# Design review: a minibinder against bacterial adenosylcobinamide kinase

Target, adenosylcobinamide kinase: MRELILGGSRSGKSLLAESRATESGLRVVYVATAQPLDDEMECRIAHHQARRPSDWATVEEPVDLAAALRRYADDDVCVLVDCLTLWLSNLLLADDVGGVTGNALRRWAARRQALLDVLPRLPGKIVLVSNEVGSGIVPMTALSRAFADEQGRLNQCVAALCDRVTLVVAGLPLPLK

Starting binder, 78 residues: NEYVELFKALAKRHREILKRDLSFSEIQDALEDLFMELIEVLEAAGKSGESPEVERELIKEFKEFQAEVREKLREKSQ

The two are predicted to dock like this:
């Protein structure tokens, strides 16, 4: 089963996702996508083994989300990806030039496709968290334009592959699919 | 520049939050919140006709916060 949980900043979307993972009764692997900025550790994947039965294993994977899913998804596992928005931001800002580059966009497109290719094929449960931008504002900068375009595209593509899509507003879940 | 100063103030607020004993999820929420605020400030700056140099400065400030989040996550993972 695949579920996409959408919401704005401070909507409660991560809390709902944690509840979904807990309610699964499966072993949870929490995939954190915050980007490391240390050059020597730029591609480091940290694995935190659960120390107690109630603890979740935590994996830090800011870039190769498809590989993390392939490695940790299993019939008795719920993988919780937190979050697709930070993952996108990592790829959009990957070059150290203070902006979005064409190379960053090409690498992003490849990473997005790799996720879409594996997501429907993997065993177990996967819960993904993403930001829903309900903006009526036309983006006016290179980064805001790239983000608006790619966040929308990513959410649509992932939602099409999910069995369940839930929007969280003010801490309240609204089923969309 | 007024947009850069606004964003620096937002980042400072989130730095104070990072001083707390936070879960991985809460630390990532702070980073996501600031990124979304970056997008909002960039939209406002763009509408005001601000230069691409302002965009680069705003992104630089965000990347400095990312480095602080990474360090916080490393401390928590050890």
């Amino acid at each position: 089963m695949r579920e996409l949980i959408l919401g704005g900043s401070r909507s409660g979307k991560s809390l709902l996702a944690e509840s979904r993972a807990t309610e699964s009764g499966l072993r949870v692997v929490y995939v954190a996508t915050a980007q490391p900025l240390d050059d020597e550790m730029e591609c480091r994947i940290a694995h935190h083994q659960a120390r107690r039965p109630s603890d979740w294993a935590t994996v830090e994977e800011p870039v190769d989300l498809a590989a993390a899913l392939r490695r940790y998804a299993d019939d008795d596992v719920c993988v919780l990806v937190d979050c697709l928005t930070l993952w996108l931001s990592n790829l959009l800002l990957a070059d150290d030039v203070g902006g979005v580059t064409g190379n960053a966009l090409r690498r992003w497109a490849a990473r997005r496709q790799a996720l879409l290719d594996v997501l429907p094929r993997l065993p177990g449960k996967i819960v993904l968290v993403s930001n829903e931008v309900g903006s009526g504002i036309v983006p006016m900068t290179a980064l805001s334009r790239a983000f608006a375009d790619e966040q929308g595209r990513l959410n649509q593509c992932v939602a099409a592959l999910c069995d369940r899509v839930t929007l969280v507003v003010a801490g309240l879940p609204l089923p969309l699919k | 520049n007024e947009y850069v100063e606004l964003f620096k103030a937002l980042a400072k607020r989130h730095r104070e939050i990072l001083k707390r004993d936070l879960s991985f999820s809460e630390i990532q929420d702070a980073l996501e919140d600031l990124f979304m605020e970056l997008i909002e400030v960039l939209e406002a700056a763009g509408k005001s006709g601000e230069s691409p140099e302002v965009e680069r400065e705003l992104i630089k400030e965000f990347k400095e916060f990312q480095a602080e989040v990474r360090e916080k996550l490393r401390e928590k993972s050890q």

## The site

Binder helix 2 ran from a polar patch on the target (Arg10, Lys13, Ser14, Glu18), past Ala32 and Ala34, onto a hydrophobic surface formed by Leu86, Leu143 and Phe147. Binder helix 3 lay against target Leu93 and the loop from Gln35 to Asp38.

All structures and binding outcomes here were predicted, and none was measured. Each trial mutated the running best, initially the starting binder.

## Helix 2 and its flanking contacts

As a variant of the running best, F35K+E43Q+I59W was a far weaker predicted binder. Binder Phe35 had rested against target Ser89 and Phe147, Glu43 against target Ile137, and Ile59 against target Leu93, Gly98 and Leu143. The variant could not be placed reliably, so a penalty for burying lysine is only a plausible guess.

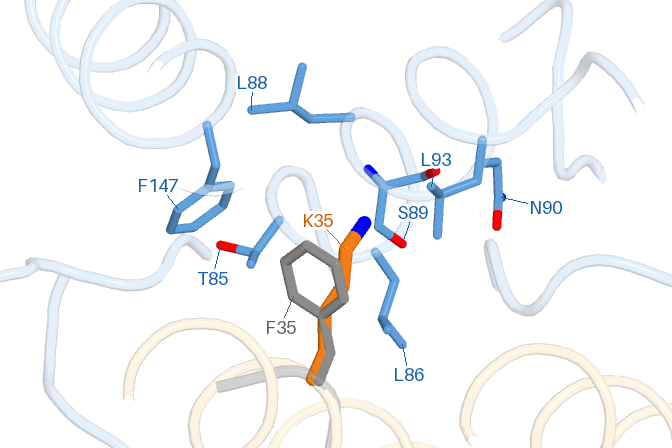
F35K overlaid on the earlier pose near target Ser89 and Phe147, with the old side chain gray, the new one orange and target residues blue. Here and below, any dashes link polar atoms that lie close in one sampled model; a bond that most other predictions lack is treated as absent in the text.

I read the prediction for S25T+E32V+R56F as a large loss for binding. Binder Thr25 added a hydrogen bond to target Tyr30, and Phe56 met target Gly98. Binder Val32 touched target Cys83, Thr85 and Leu86 but gave up glutamate's salt bridge to Lys13 and hydrogen bond to Asn131, probably a poor exchange.

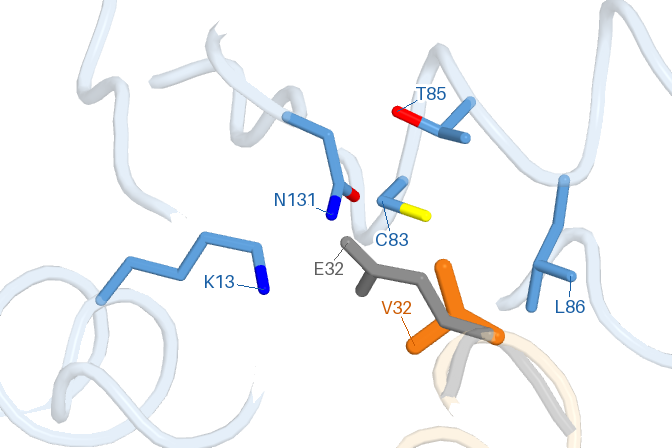
E32V beside target Lys13, Leu86 and Asn131.

For D33Y+R70A+R74K, the model expected binding to fall. Binder Tyr33 lay against target Ser9 and Arg10 without aspartate's salt bridge, while binder positions 70 and 74 lost their bridges to target Asp38. The missing charge pairs may explain the decline.

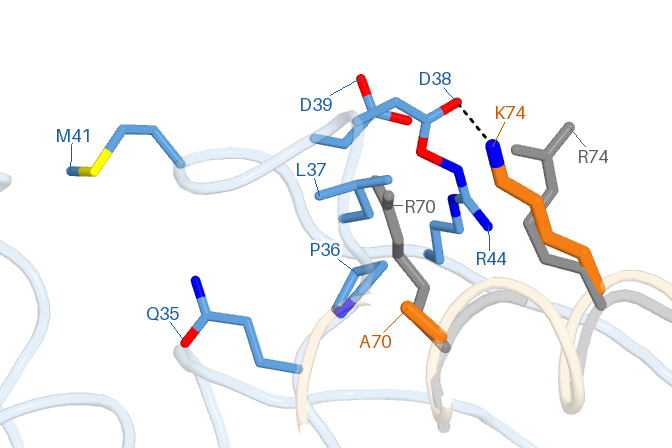
R70A+R74K near target Pro36, Leu37, Asp38 and Arg44.

In this model, R13E+F24Y+D33E appeared to leave binding about where it was, and the starting design remained the running best. Binder Glu33 preserved the bridge to target Arg10. Removing binder Arg13 from beside that like charge, and adding a hydrogen bond from Tyr24 to target Glu60, brought no evident net benefit.

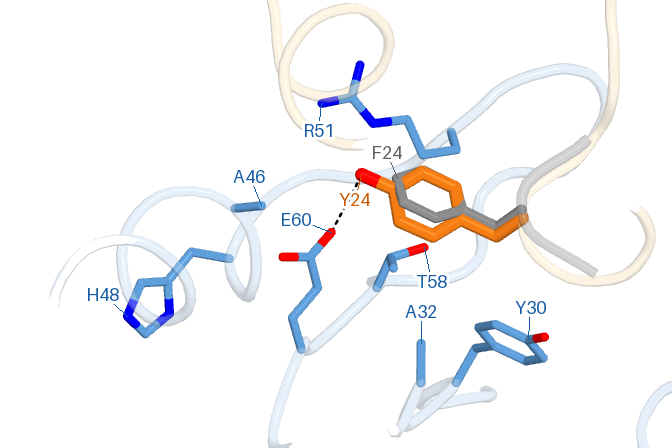
F24Y beside target Tyr30, Thr58 and Glu60.

S25T+Q28M+E43N made a stronger predicted binder and became the running best. Binder Thr25 kept the hydrogen bond to target Glu18 and added packing against Ser14, Glu18 and Tyr30. Binder Met28 traded glutamine's hydrogen bonds for broader packing over target Ala32, Thr33, Ala34 and Asp82. Where binder Glu43 had leaned on target Ile137, Asn43 hydrogen-bonded to target Ser144 and the backbone of Val138 and Met140. An amide can donate as well as accept hydrogen bonds, which may suit that loop, though the trial isolated no single mutation.

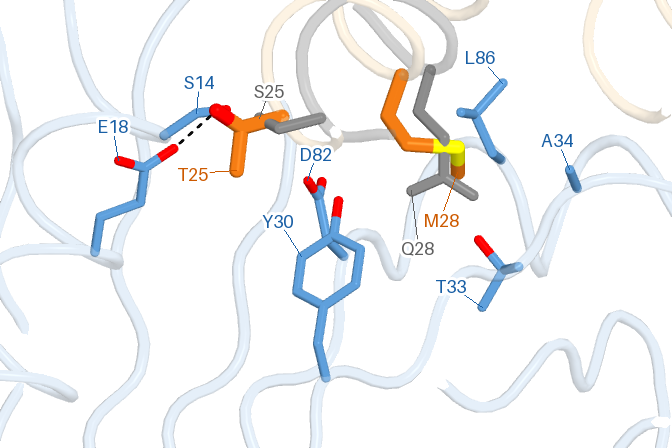
Q28M+S25T among target Glu18, Tyr30, Ala34 and Asp82.

As I see the prediction, M28Y+R56Q+K63I was a major loss. The binder shifted, with Tyr28 touching target Tyr30 but no longer Thr33 or Asp82. Binder Gln56 left target Val97 and Gly98, and Ile63 lost lysine's hydrogen bond to the target Leu93 backbone and its salt bridge to Asp96. A rigid ring may have fitted poorly where flexible methionine had lain, or helix 3 may have loosened.

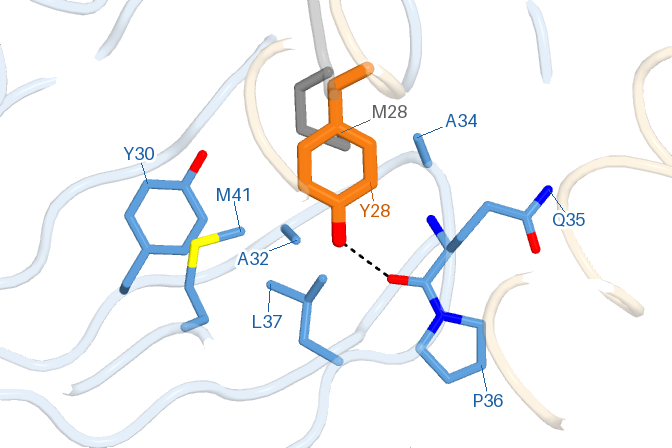
M28Y near target Tyr30, Ala32 and Ala34.

With D29L+L31F+D33E, binding was expected to drop sharply. Binder Leu29 could not keep aspartate's hydrogen bond to target Ser14, while Phe31 met target Ala34 and Leu86 as leucine had. Binder Glu33 still paired with target Arg10 and had been tolerated earlier, so suspicion fell on the lost hydrogen bond or the added bulk at position 31.

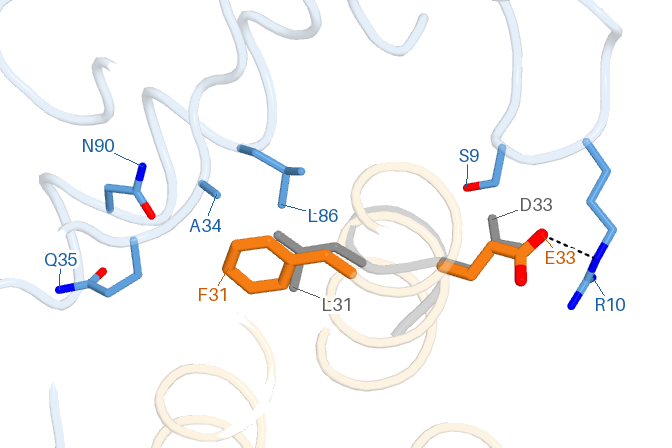
L31F+D33E with target Arg10, Ala34 and Leu86.

## Helix 3 and the edges of the site

F24E+E55Q+R56K appeared in the model to leave the binder worse at binding. Binder Glu24 formed a salt bridge with target Arg52 and stayed beside Tyr30, but lost phenylalanine's contact with Thr58. Binder Gln55 remained on target Gly98, while Lys56 met target Asp96 instead of Val97 and Gly98. Lost packing may have outweighed the new charge pair.

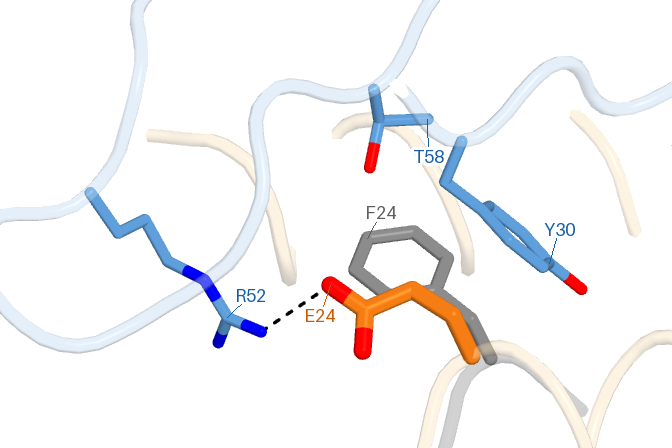
F24E near target Tyr30, Arg52 and Thr58.

As a variant of the running best, K60Y+R70L+S77A was predicted to bind more strongly, and it was carried forward. Binder Arg70 had by then been touching target Pro36 and Leu37 without a salt bridge. Leucine settled against target Gln35, Pro36 and Glu60, perhaps supplying packing without the cost of shielding a charge from water. Binder Ala77 stayed on target His48 without serine's hydrogen bond. Binder Tyr60 made no lasting target contact, so the contacts do not explain any part it played.

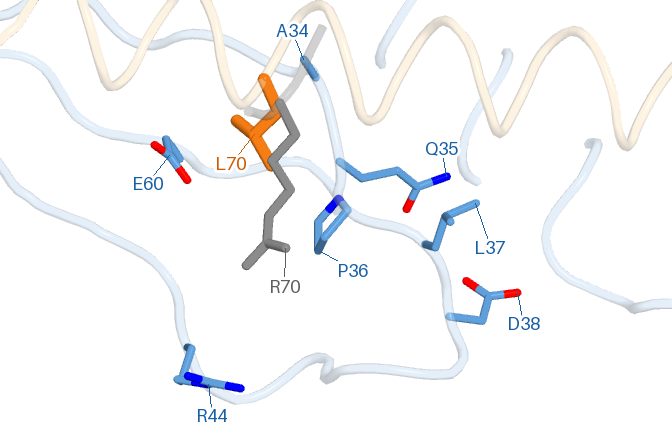
R70L beside target Gln35, Pro36 and Glu60.

I took S23L+D29G+I59M to be a loss for predicted binding. Binder Leu23 gave up serine's hydrogen bond to target Glu18, and Gly29 gave up aspartate's to target Ser14. Binder Met59 kept target Leu93 and Gly98 but lost Leu143. Any of these could have mattered, as could glycine's tendency to destabilize a helix.

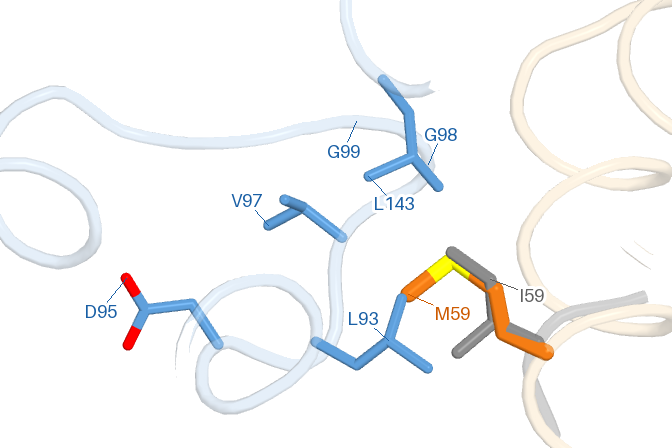
I59M near target Leu93, Gly98 and Leu143.

For R56G+L70F+L73G, the model expected a steep fall in binding. Binder Gly56 lost most of arginine's contact with target Val97 and Gly98, while Phe70 kept target Pro36 and Glu60 and exchanged Gln35 for Ala34. Binder Leu73 had only grazed the target, but placing glycine at both 56 and 73 may have weakened helix 3 itself.

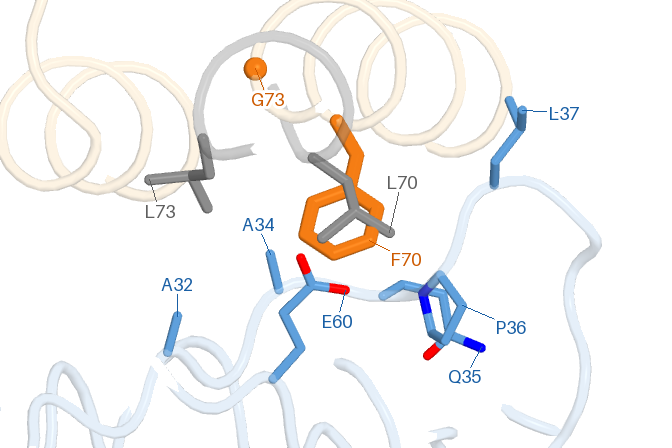
L70F+L73G near target Ala32, Ala34, Pro36 and Glu60.

## The hydrophobic surface and neighboring loops

In this model, F35L+I39F+A67N seemed to leave the binder no better or worse, and it was not adopted. Binder Leu35 reached target Thr85, Leu86, Ser89 and Phe147 just as phenylalanine had, suggesting that the ring was dispensable. Binder Phe39 added contact with target Leu143 as binder Leu42 lost it, and Asn67 added a hydrogen bond to the target Leu37 backbone.

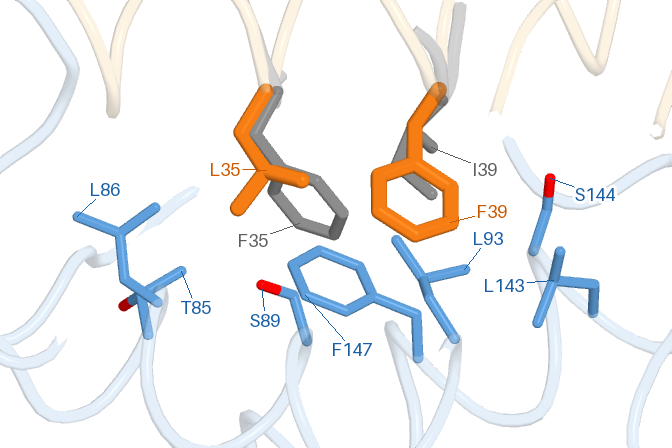
F35L+I39F beside target Leu86, Leu143 and Phe147.

G46D+F62L+L70R was a far weaker modelled binder than the running best. Binder Asp46 brought a charge against target Met140 and Thr141, and Leu62 scarcely reached target Leu93, where phenylalanine had rested. Binder Arg70 gained target Ala34 but lost Glu60. Poorer coverage of target Leu93 was one likely cost, inseparable here from the added charges.

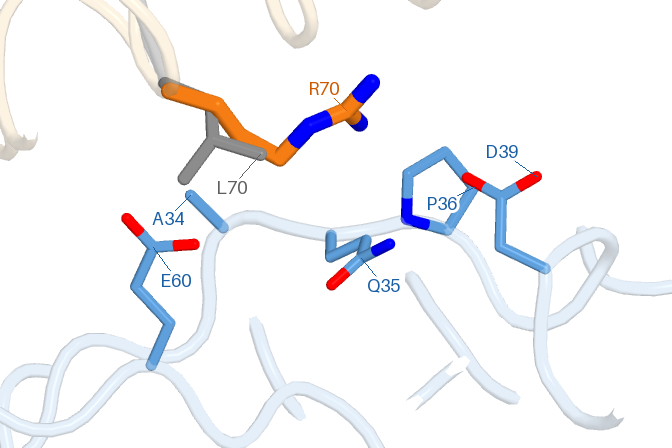
L70R near target Ala34, Gln35, Pro36 and Glu60.

By my reading, K47F+R56P+R74W was a severe loss for predicted binding. Binder Lys47 had touched target Met140, Arg56 had touched target Val97 and Gly98, and Arg74 had come to pair with target Glu60. No dependable complex emerged to show what replaced these contacts, although proline could well have disrupted helix 3.

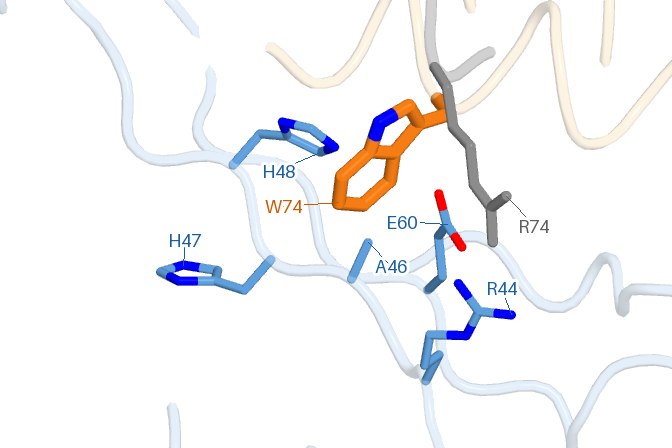
R74W overlaid on the earlier pose near target Arg44, His48 and Glu60.

With L31F+Q66E+L70I, the model expected binding to decline. Binder Phe31 again kept target Ala34 and Leu86. Binder Glu66 retained the hydrogen bond to the target Gln35 backbone but left Ala34, while binder Ile70 gained target Ala34 and lost Glu60. These modest changes did not clearly explain the result.

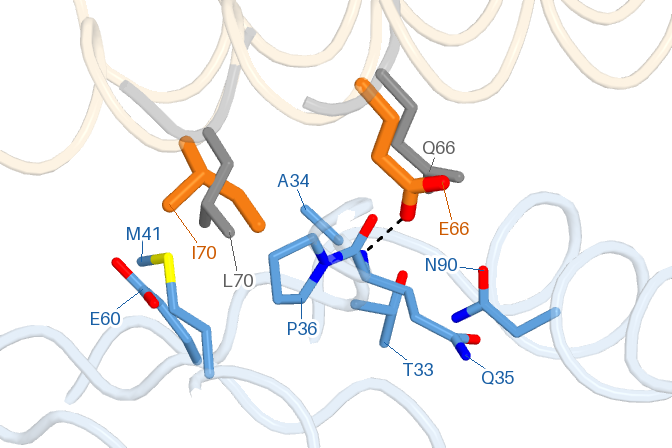
L70I+Q66E beside target Ala34, Gln35, Pro36 and Glu60.

L42F+E55K+F62I appeared to leave the binder much worse at binding in the model. Binder Phe42 stayed on target Leu143, but Lys55 only brushed target Gly98, where glutamate had packed. Binder Ile62 lost target Leu93, as did binder Ile59 and Lys63. Both replacements of Phe62 thus accompanied large losses, suggesting that its ring helped seat helix 3, though neither was tested alone.

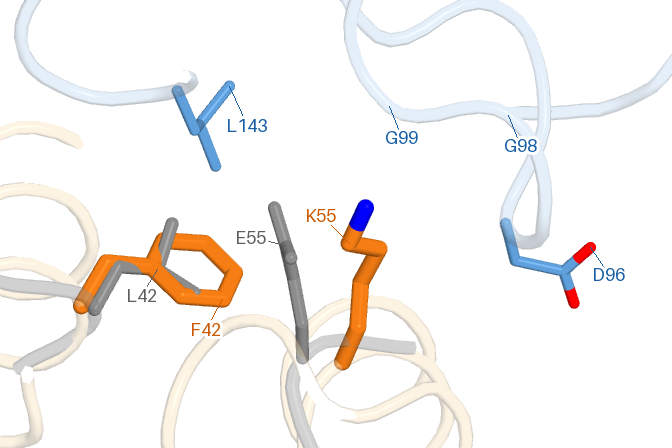
E55K+L42F near target Gly98, Gly99 and Leu143.

## The whole interface

The best design carried S25T+Q28M+E43N+K60Y+R70L+S77A. It was predicted to bind far better than the start, with a confidently modelled interface.

Final binder: NEYVELFKALAKRHREILKRDLSFTEIMDALEDLFMELIEVLNAAGKSGESPEVERELIYEFKEFQAEVLEKLREKAQ

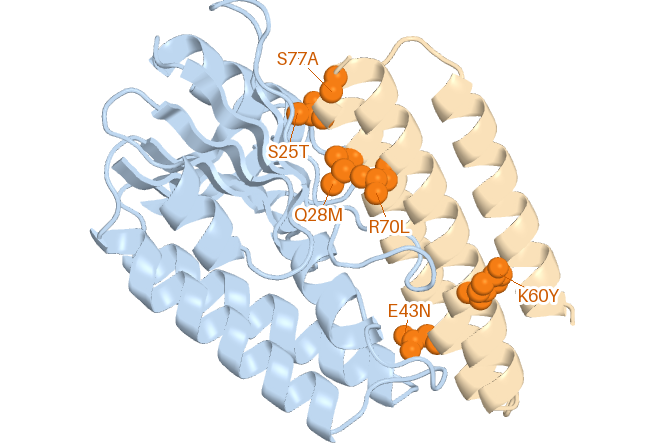
The final complex, with the target pale blue, the binder pale orange and side chains that differ from the start as orange spheres.

Because mutations came in groups, the preferences at single positions are inferences. On binder helix 2, the predictions favored a nonpolar core: flexible Met28 over target Ala32 to Ala34, Leu31 against target Leu86, and hydrophobic side chains at 35, 36 and 39 around target Phe147. They favored polar partners around that core: Ser23 and Thr25 for target Glu18, Asp29 for target Ser14, Glu32 for target Lys13 and Asn131, either acid at 33 for target Arg10, and Asn43 for the target backbone at Val138 and Met140.

On binder helix 3, they favored Ile59, Phe62 and Lys63 around target Leu93, Arg56 beside target Val97 and Gly98, Leu70 against target Pro36, and Arg74 within reach of a target acid. They weighed against removing the polar partners at binder positions 29, 32 and 33, adding rings at 28 or 31, putting charge at 24 or 35, shrinking Phe62, and introducing glycine or proline into the helices.